Side-chain changes in a minibinder for an Acinetobacter antitoxin domain

The binder covered a mostly helical surface of its target, an antitoxin Xre/MbcA/ParS toxin-binding domain-containing protein from Acinetobacter. Hydrophobic side chains lay among charged ones on this surface, and the 77-residue binder met it with its second and third helices. All structures and binding effects here were computed, not measured, and may be mistaken.

Target sequence: MDRSVILAKAVLKTGAILGIELDQLARVLGVDYTTILQLTALNPDSKQGEHAIILIRIFRLLYELNGGDMQWIRLYMNSPNHSTGGIPLQQIQQEIGLIKVLESLERISPK

Starting binder: SKAIKEARKNYKKFKKILKKAKKAKGKERKKLFKELKEIRDEYLALFVQAGPSGEDKEEMNKQLKFIEDSLEELKKQ

Predicted structure:
Amino acid sequence: MDRSVILAKAVLKTGAILGIELDQLARVLGVDYTTILQLTALNPDSKQGEHAIILIRIFRLLYELNGGDMQWIRLYMNSPNHSTGGIPLQQIQQEIGLIKVLESLERISPK
Amino acid sequence: SKAIKEARKNYKKFKKILKKAKKAKGKERKKLFKELKEIRDEYLALFVQAGPSGEDKEEMNKQLKFIEDSLEELKKQ
């Protein structure tokens, strides 16, 4: 399976699992809405691919922290969070916020 | 499924490169560590795509834990 195709499918599924609308996912990845509608491949080494990898890592960290309870994961994404300084779902739509959410989760994950 | 089979191949690749990284020093170690992180990212993507259940889910969760623990251990050295 092609790495670019794998990443595209994974990030689209991650967005759906997290309750992220397609226009929001486009903003997370830094692509046009029309691009997200037609997304079949995403270069892992591109900026957009780097953002996709970060989103997938955010999902995995949340999954590990709560035993895979999707209701709690969606609540995290939509609730104000003092550690990140905002609402994670809104924060991840900008690069600075995407990194802040990842770093916050990495700090609280078991080492 | 095809994604689960690919994930198993990816995990075998991780273990092979991990053995080399444990013996490496300097530039070679940094190169192998970066490669291991890329393999971890690919495994995560395959996990999400596969959406495993039952025994496959348990196997893949254990493998992800091993991958992350190994990277953390290698980072300390």
């Amino acid at each position: 399976m092609d790495r670019s195709v794998i990443l595209a499918k994974a990030v689209l599924k991650t967005g759906a699992i997290l309750g992220i609308e397609l226009d929001q996912l486009a903003r997370v990845l830094g692509v046009d809405y029309t691009t997200i509608l037609q997304l079949t491949a995403l270069n892992p080494d591109s900026k957009q691919g780097e953002h996709a990898i970060i989103l997938i890592r955010i999902f995995r960290l949340l999954y590990e922290l709560n035993g895979g309870d999707m209701q709690w994961i969606r609540l995290y994404m939509n609730s104000p969070n003092h550690s990140t300084g905002g609402i994670p779902l809104q924060q991840i739509q900008q690069e600075i916020g995407l990194i802040k959410v990842l770093e916050s989760l990495e700090r609280i994950s078991p080492k | 499924s095809k994604a689960i089979k690919e994930a198993r191949k990816n995990y075998k690749k991780f273990k092979k490169i991990l053995k080399k990284a444990k013996k490496a020093k300097g530039k070679e170690r940094k190169k192998l560590f970066k490669e291991l992180k890329e393999i971890r990212d690919e495994y995560l993507a395959l996990f999400v795509q596969a959406g495993p259940s039952g025994e496959d889910k348990e196997e893949m969760n254990k493998q992800l834990k091993f991958i992350e623990d190994s990277l953390e251990e290698l980072k300390k050295q």

Each step was compared with the parent sequence, the best design up to that point. Target residues are identified as such, and all others belong to the binder.

The first step was A45I, in helix 2, and its predicted effect was positive. Alanine had only grazed the target's I6 and A10, whereas isoleucine packed against both and reached L7, probably filling a hydrophobic space. The pose shifted, loosening some contacts and bringing F47 onto the target's F59 and V48 onto its I56. This design became the parent sequence.

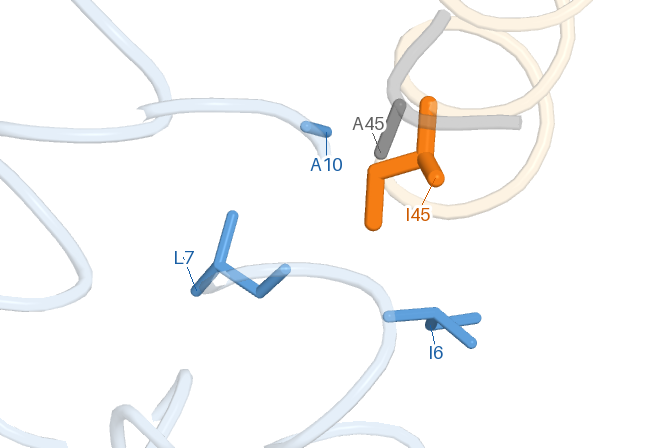
A45I beside the target's I6, L7 and A10, with the old side chain gray, the new one orange and target residues blue. In every panel, a dashed line is a polar contact in that particular model; the description keeps to bonds found in a majority of the models.

V48I in helix 2, with K57E and L64K in helix 3, came out far behind in the prediction. V48 had nestled among the target's A10, K13, I56 and F59, K57 had rested on its Y63 and G67, and L64 on its R60. The variant could not be placed reliably, so the cause remained open.

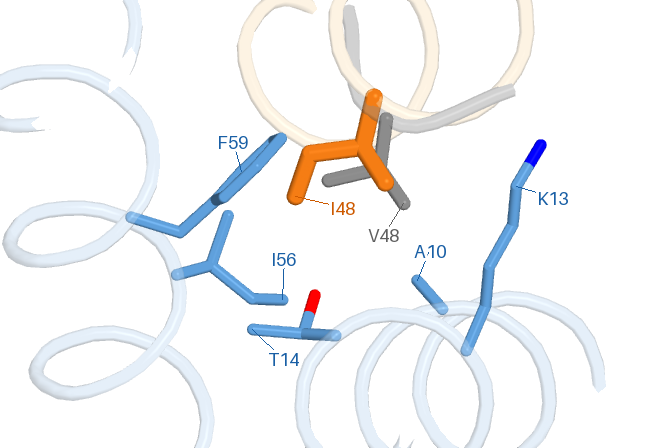
V48I, overlaid on the parent's pose, with the target's A10, K13, I56 and F59.

For D41E and V48E in helix 2, plus N61Y in helix 3, the predicted effect was strongly negative. D41 had touched the target's I53 and N61 had hydrogen-bonded to its R60, but no dependable pose remained. Burying a charge in the largely nonpolar site of V48 was one plausible cost.

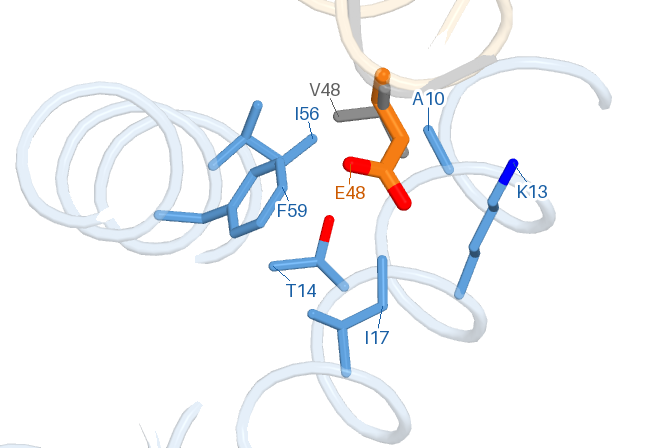
V48E, overlaid on the parent's pose, with the target's A10, K13, I56 and F59.

The next step combined G51L, in the loop after helix 2, with K57L and N61S, and came out far ahead in the prediction. Glycine had hardly reached the target's Y63. Leucine packed against the target's I17, F59, Y63 and M70 and made a backbone hydrogen bond to Y63. L57 kept the lysine's contacts without its charge, and S61 hydrogen-bonded to the target's E64 instead of R60. The new hydrophobic packing was an attractive explanation, but no change was tested alone. All three entered the parent sequence.

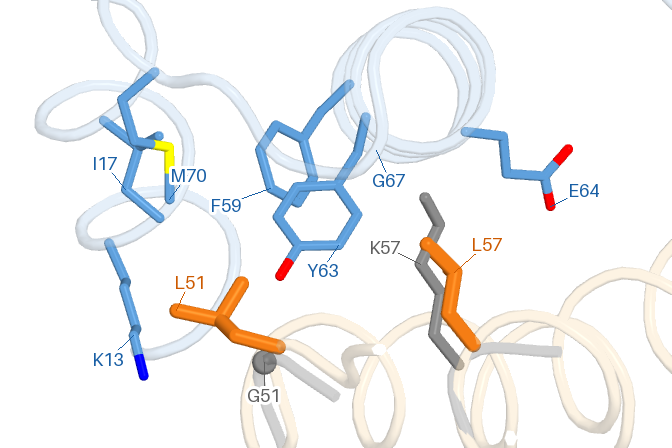
G51L and K57L with the target's I17, F59, Y63, G67 and M70.

Together, E42F and Q49D in helix 2 and K65R in helix 3 had a large negative predicted effect. F42 spread over the target's M1, R3 and I6, D49 made a backbone hydrogen bond to its K13, and R65 left its K111 for a salt bridge with its E64. Meanwhile, L51 lost its contact with the target's I17 and its hydrogen bond to Y63.

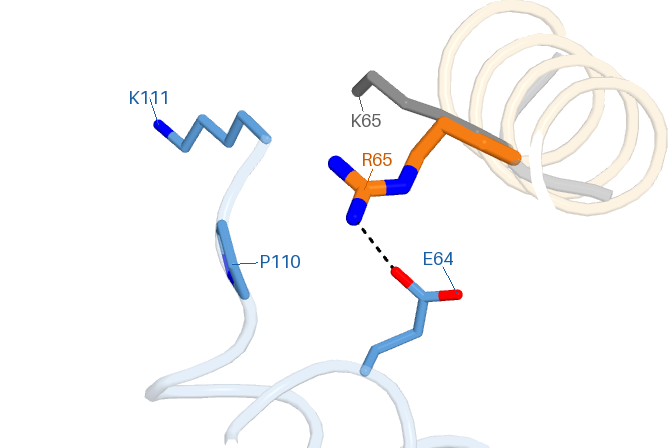
K65R, with the old binder overlaid on the new pose, near the target's E64, P110 and K111.

K65R alone came out about level in the prediction, and the lysine stayed. Arginine formed a salt bridge with the target's E64 but also approached its positive R60, so attraction and repulsion may have cancelled.

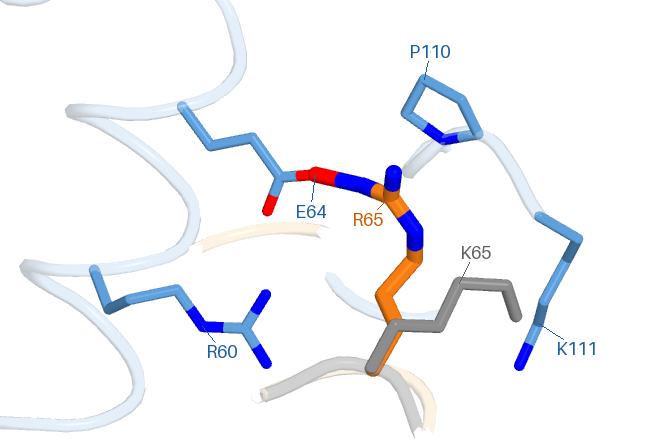
K65R near the target's R60, E64 and K111.

D41N, E42F and K65R as a set fell behind in the prediction. N41 touched the target's I53 as aspartate had, F42 again covered the start of the target chain, and R65 reached the target's E64 and the backbone of P110. Despite these additions, V48 came off the target's F59 and L51 suffered the same losses as before.

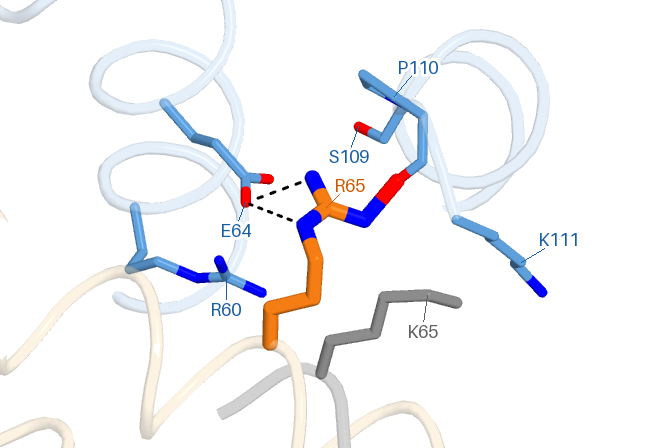
K65R near the target's R60, E64 and P110.

When E42F was made by itself, the predicted effect was strongly negative. Glutamate had merely brushed the target's R3, while phenylalanine packed on M1, R3 and I6. Yet E38 stopped packing on the target's R3, and L51 again lost the target's I17 and the hydrogen bond to Y63. The bulky ring seemed to gain local contact by unseating the distant loop.

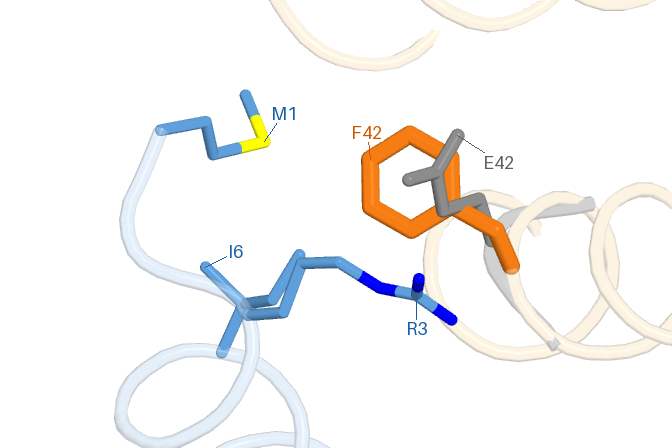
E42F beside the target's M1, R3 and I6.

L44M, in helix 2, put the design far behind in the prediction. Leucine had packed against the target's I56, R57 and R60, and methionine no longer reached R60. Branched leucine probably fitted the nonpolar stems of those arginines better than a flexible, unbranched chain did.

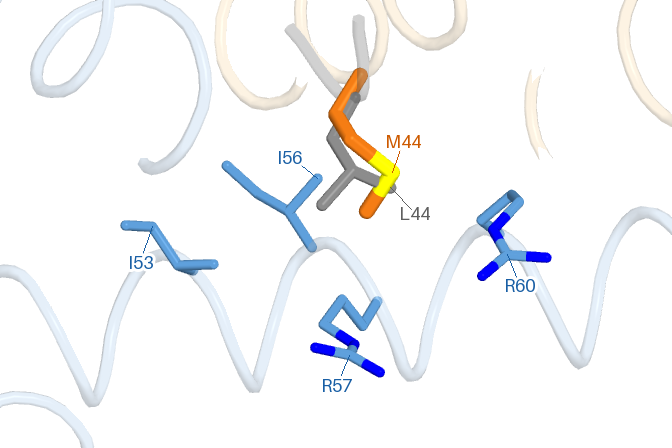
L44M among the target's I56, R57 and R60.

A step with D41R, E42V and K65Q had a strongly negative predicted effect. The old residues had lain by the target's I53, R3 and K111, respectively, and the variant had no trustworthy pose. Removing acidic groups opposite an arginine-bearing surface may have contributed.

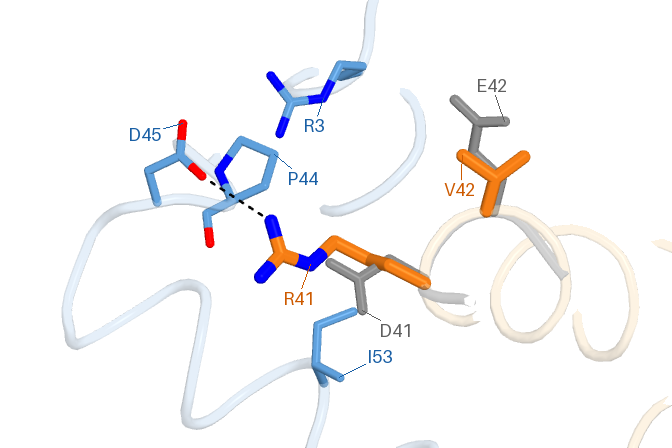
D41R and E42V near the target's R3, D45 and I53.

With K2E, in helix 1, the predicted effect was neutral, and the parent sequence was kept. Neither residue made a lasting contact with the target, which likely explained why reversing the charge mattered so little.

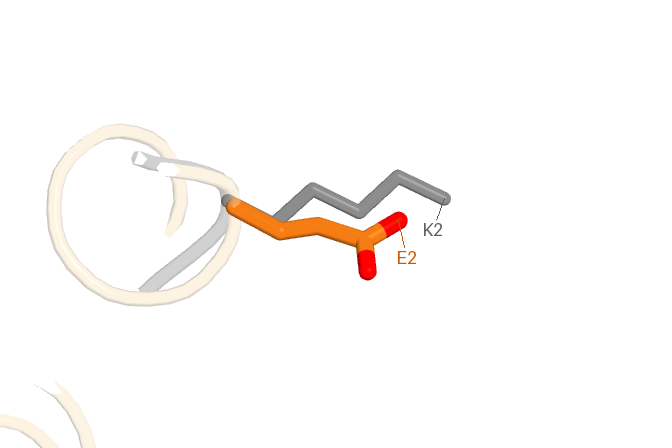
K2E, with no target residue near enough to be drawn.

S61E came out far behind in the prediction. Serine had hydrogen-bonded to the target's E64, whereas glutamate lay against its Y63, and L51's hold on the target's I17 and Y63 loosened. A longer, acidic side chain may have been unable to settle beside another acid.

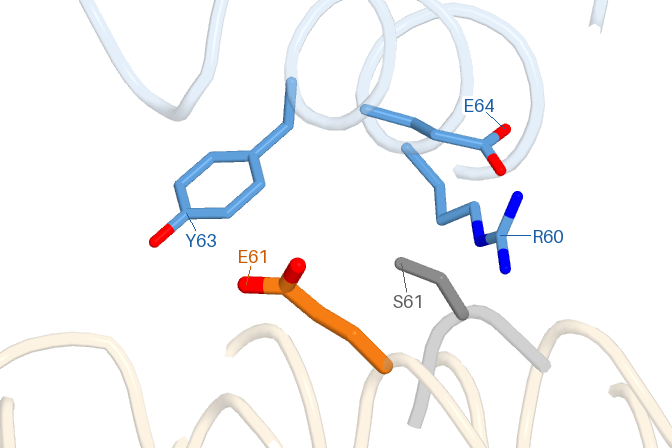
S61E near the target's R60, Y63 and E64.

The predicted effect of E38Y, E42R and L44A, all in helix 2, was heavily negative. The changes removed E38's salt bridge with the target's R3, put a positive charge near that arginine and cut away most of L44's side chain. Without a credible pose, their separate costs could not be judged.

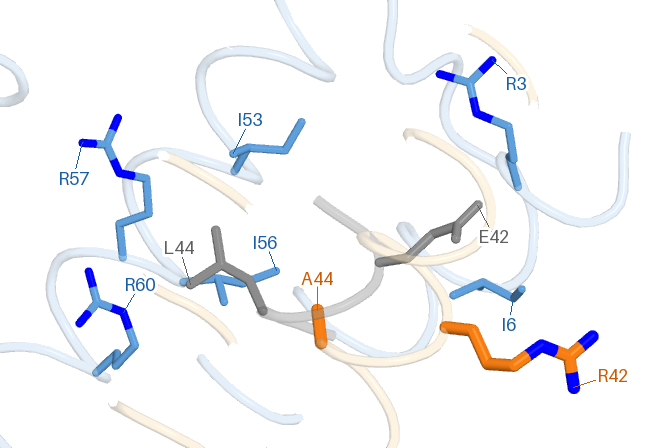
L44A and E42R with the target's R3, I56, R57 and R60.

E38D, R40N and F47Y, also in helix 2, landed far behind in the prediction. D38 kept the salt bridge to the target's R3 but approached its acidic D45, while N40 removed a like charge near its R57. F47 had packed on the target's F59, R60 and Y63. Tyrosine kept only R60 and hydrogen-bonded to the target's E64, and L51 and P52 lost their backbone hydrogen bonds to the target's Y63. The hydroxyl may have drawn the ring out of place, though this change was not isolated.

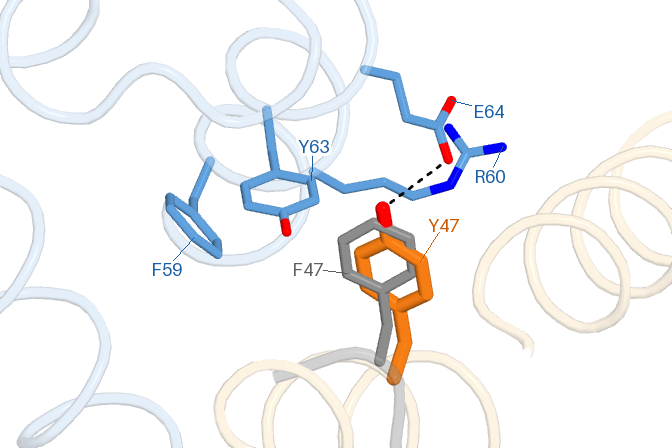
F47Y with the target's F59, R60, Y63 and E64.

For I45M, the predicted effect was large and negative. Methionine touched the target's I6, L7 and A10 just as isoleucine had, so those contacts did not explain the result. Elsewhere, F47 left the target's R60 and L51 lost its hydrogen bond, suggesting that the stiffer isoleucine helped set the pose.

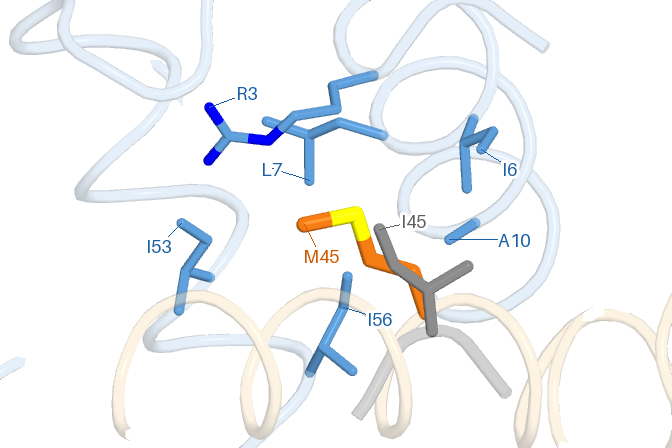
I45M beside the target's I6, L7 and A10.

L64K on its own came out far behind in the prediction. Lysine still lay against the target's R60 and gained a salt bridge with its E64, but it set one positive charge beside another. That repulsion may have disturbed the fit, as F47 left the target's F59 and D41 left its I53.

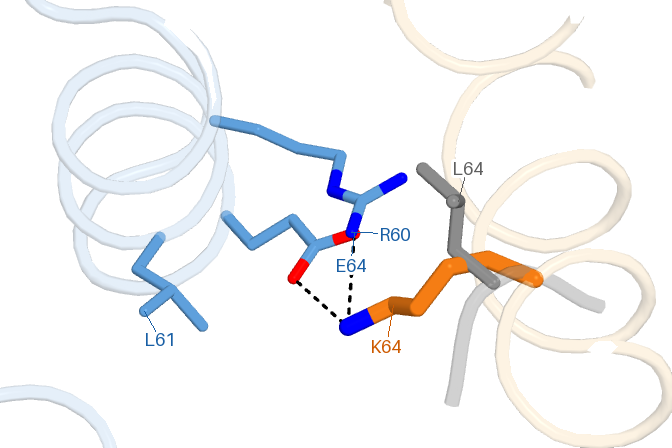
L64K near the target's R60 and E64.

Combining E42F, V48A and K65R gave a strongly negative predicted effect. F42 and R65 made much the same contacts as earlier. Alanine only skimmed the site where valine had packed on the target's K13 and F59, and the loop's hydrogen bonds to the target's Y63 disappeared. Since E42F was already costly alone, the share due to V48A was unclear.

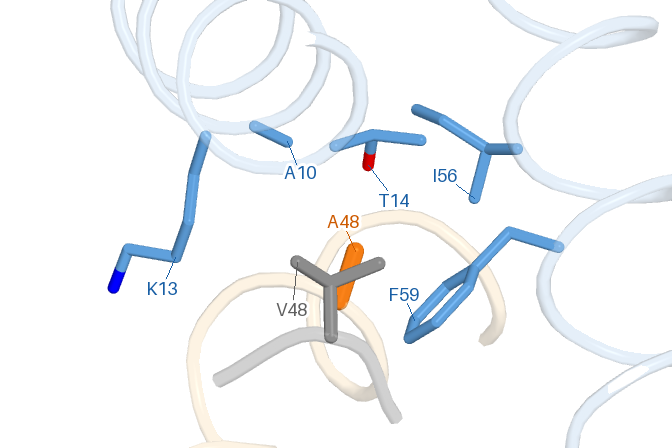
V48A among the target's A10, K13, I56 and F59.

The best design overall carried A45I, G51L, K57L and N61S. It came out far ahead of the start in the prediction, with a confidently modelled interface.

Final binder: SKAIKEARKNYKKFKKILKKAKKAKGKERKKLFKELKEIRDEYLILFVQALPSGEDLEEMSKQLKFIEDSLEELKKQ

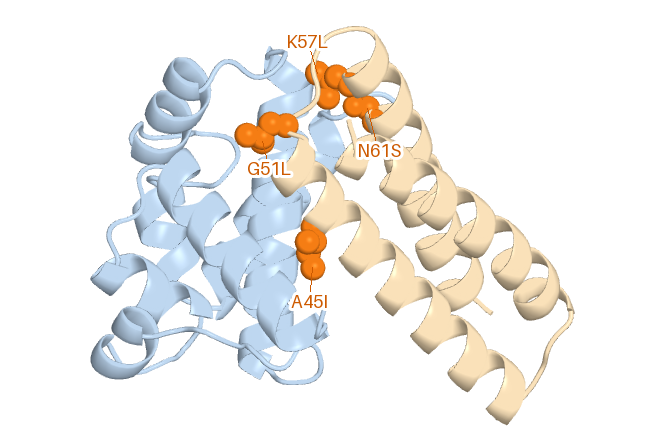
The final complex, with the target pale blue, the binder pale orange and the changed side chains as orange spheres.

For this target, the predictions favored branched hydrophobic side chains: isoleucine at binder position 45 against the target's I6, L7 and A10, leucine at 44 against its I56, R57 and R60, and leucine at 64 on its R60. The best design also set F47, V48, L51 and L57 on the patch around the target's F59 and Y63, although these were varied only in combination. Around that core, the predictions favored a small polar residue at 61 facing the target's E64, and retained E38 beside its R3.

They disfavored methionine at 44 or 45, phenylalanine at 42, glutamate at 61 and lysine at 64. New contacts or salt bridges repeatedly failed to improve predicted binding when the loop at L51 lost its hold on the target.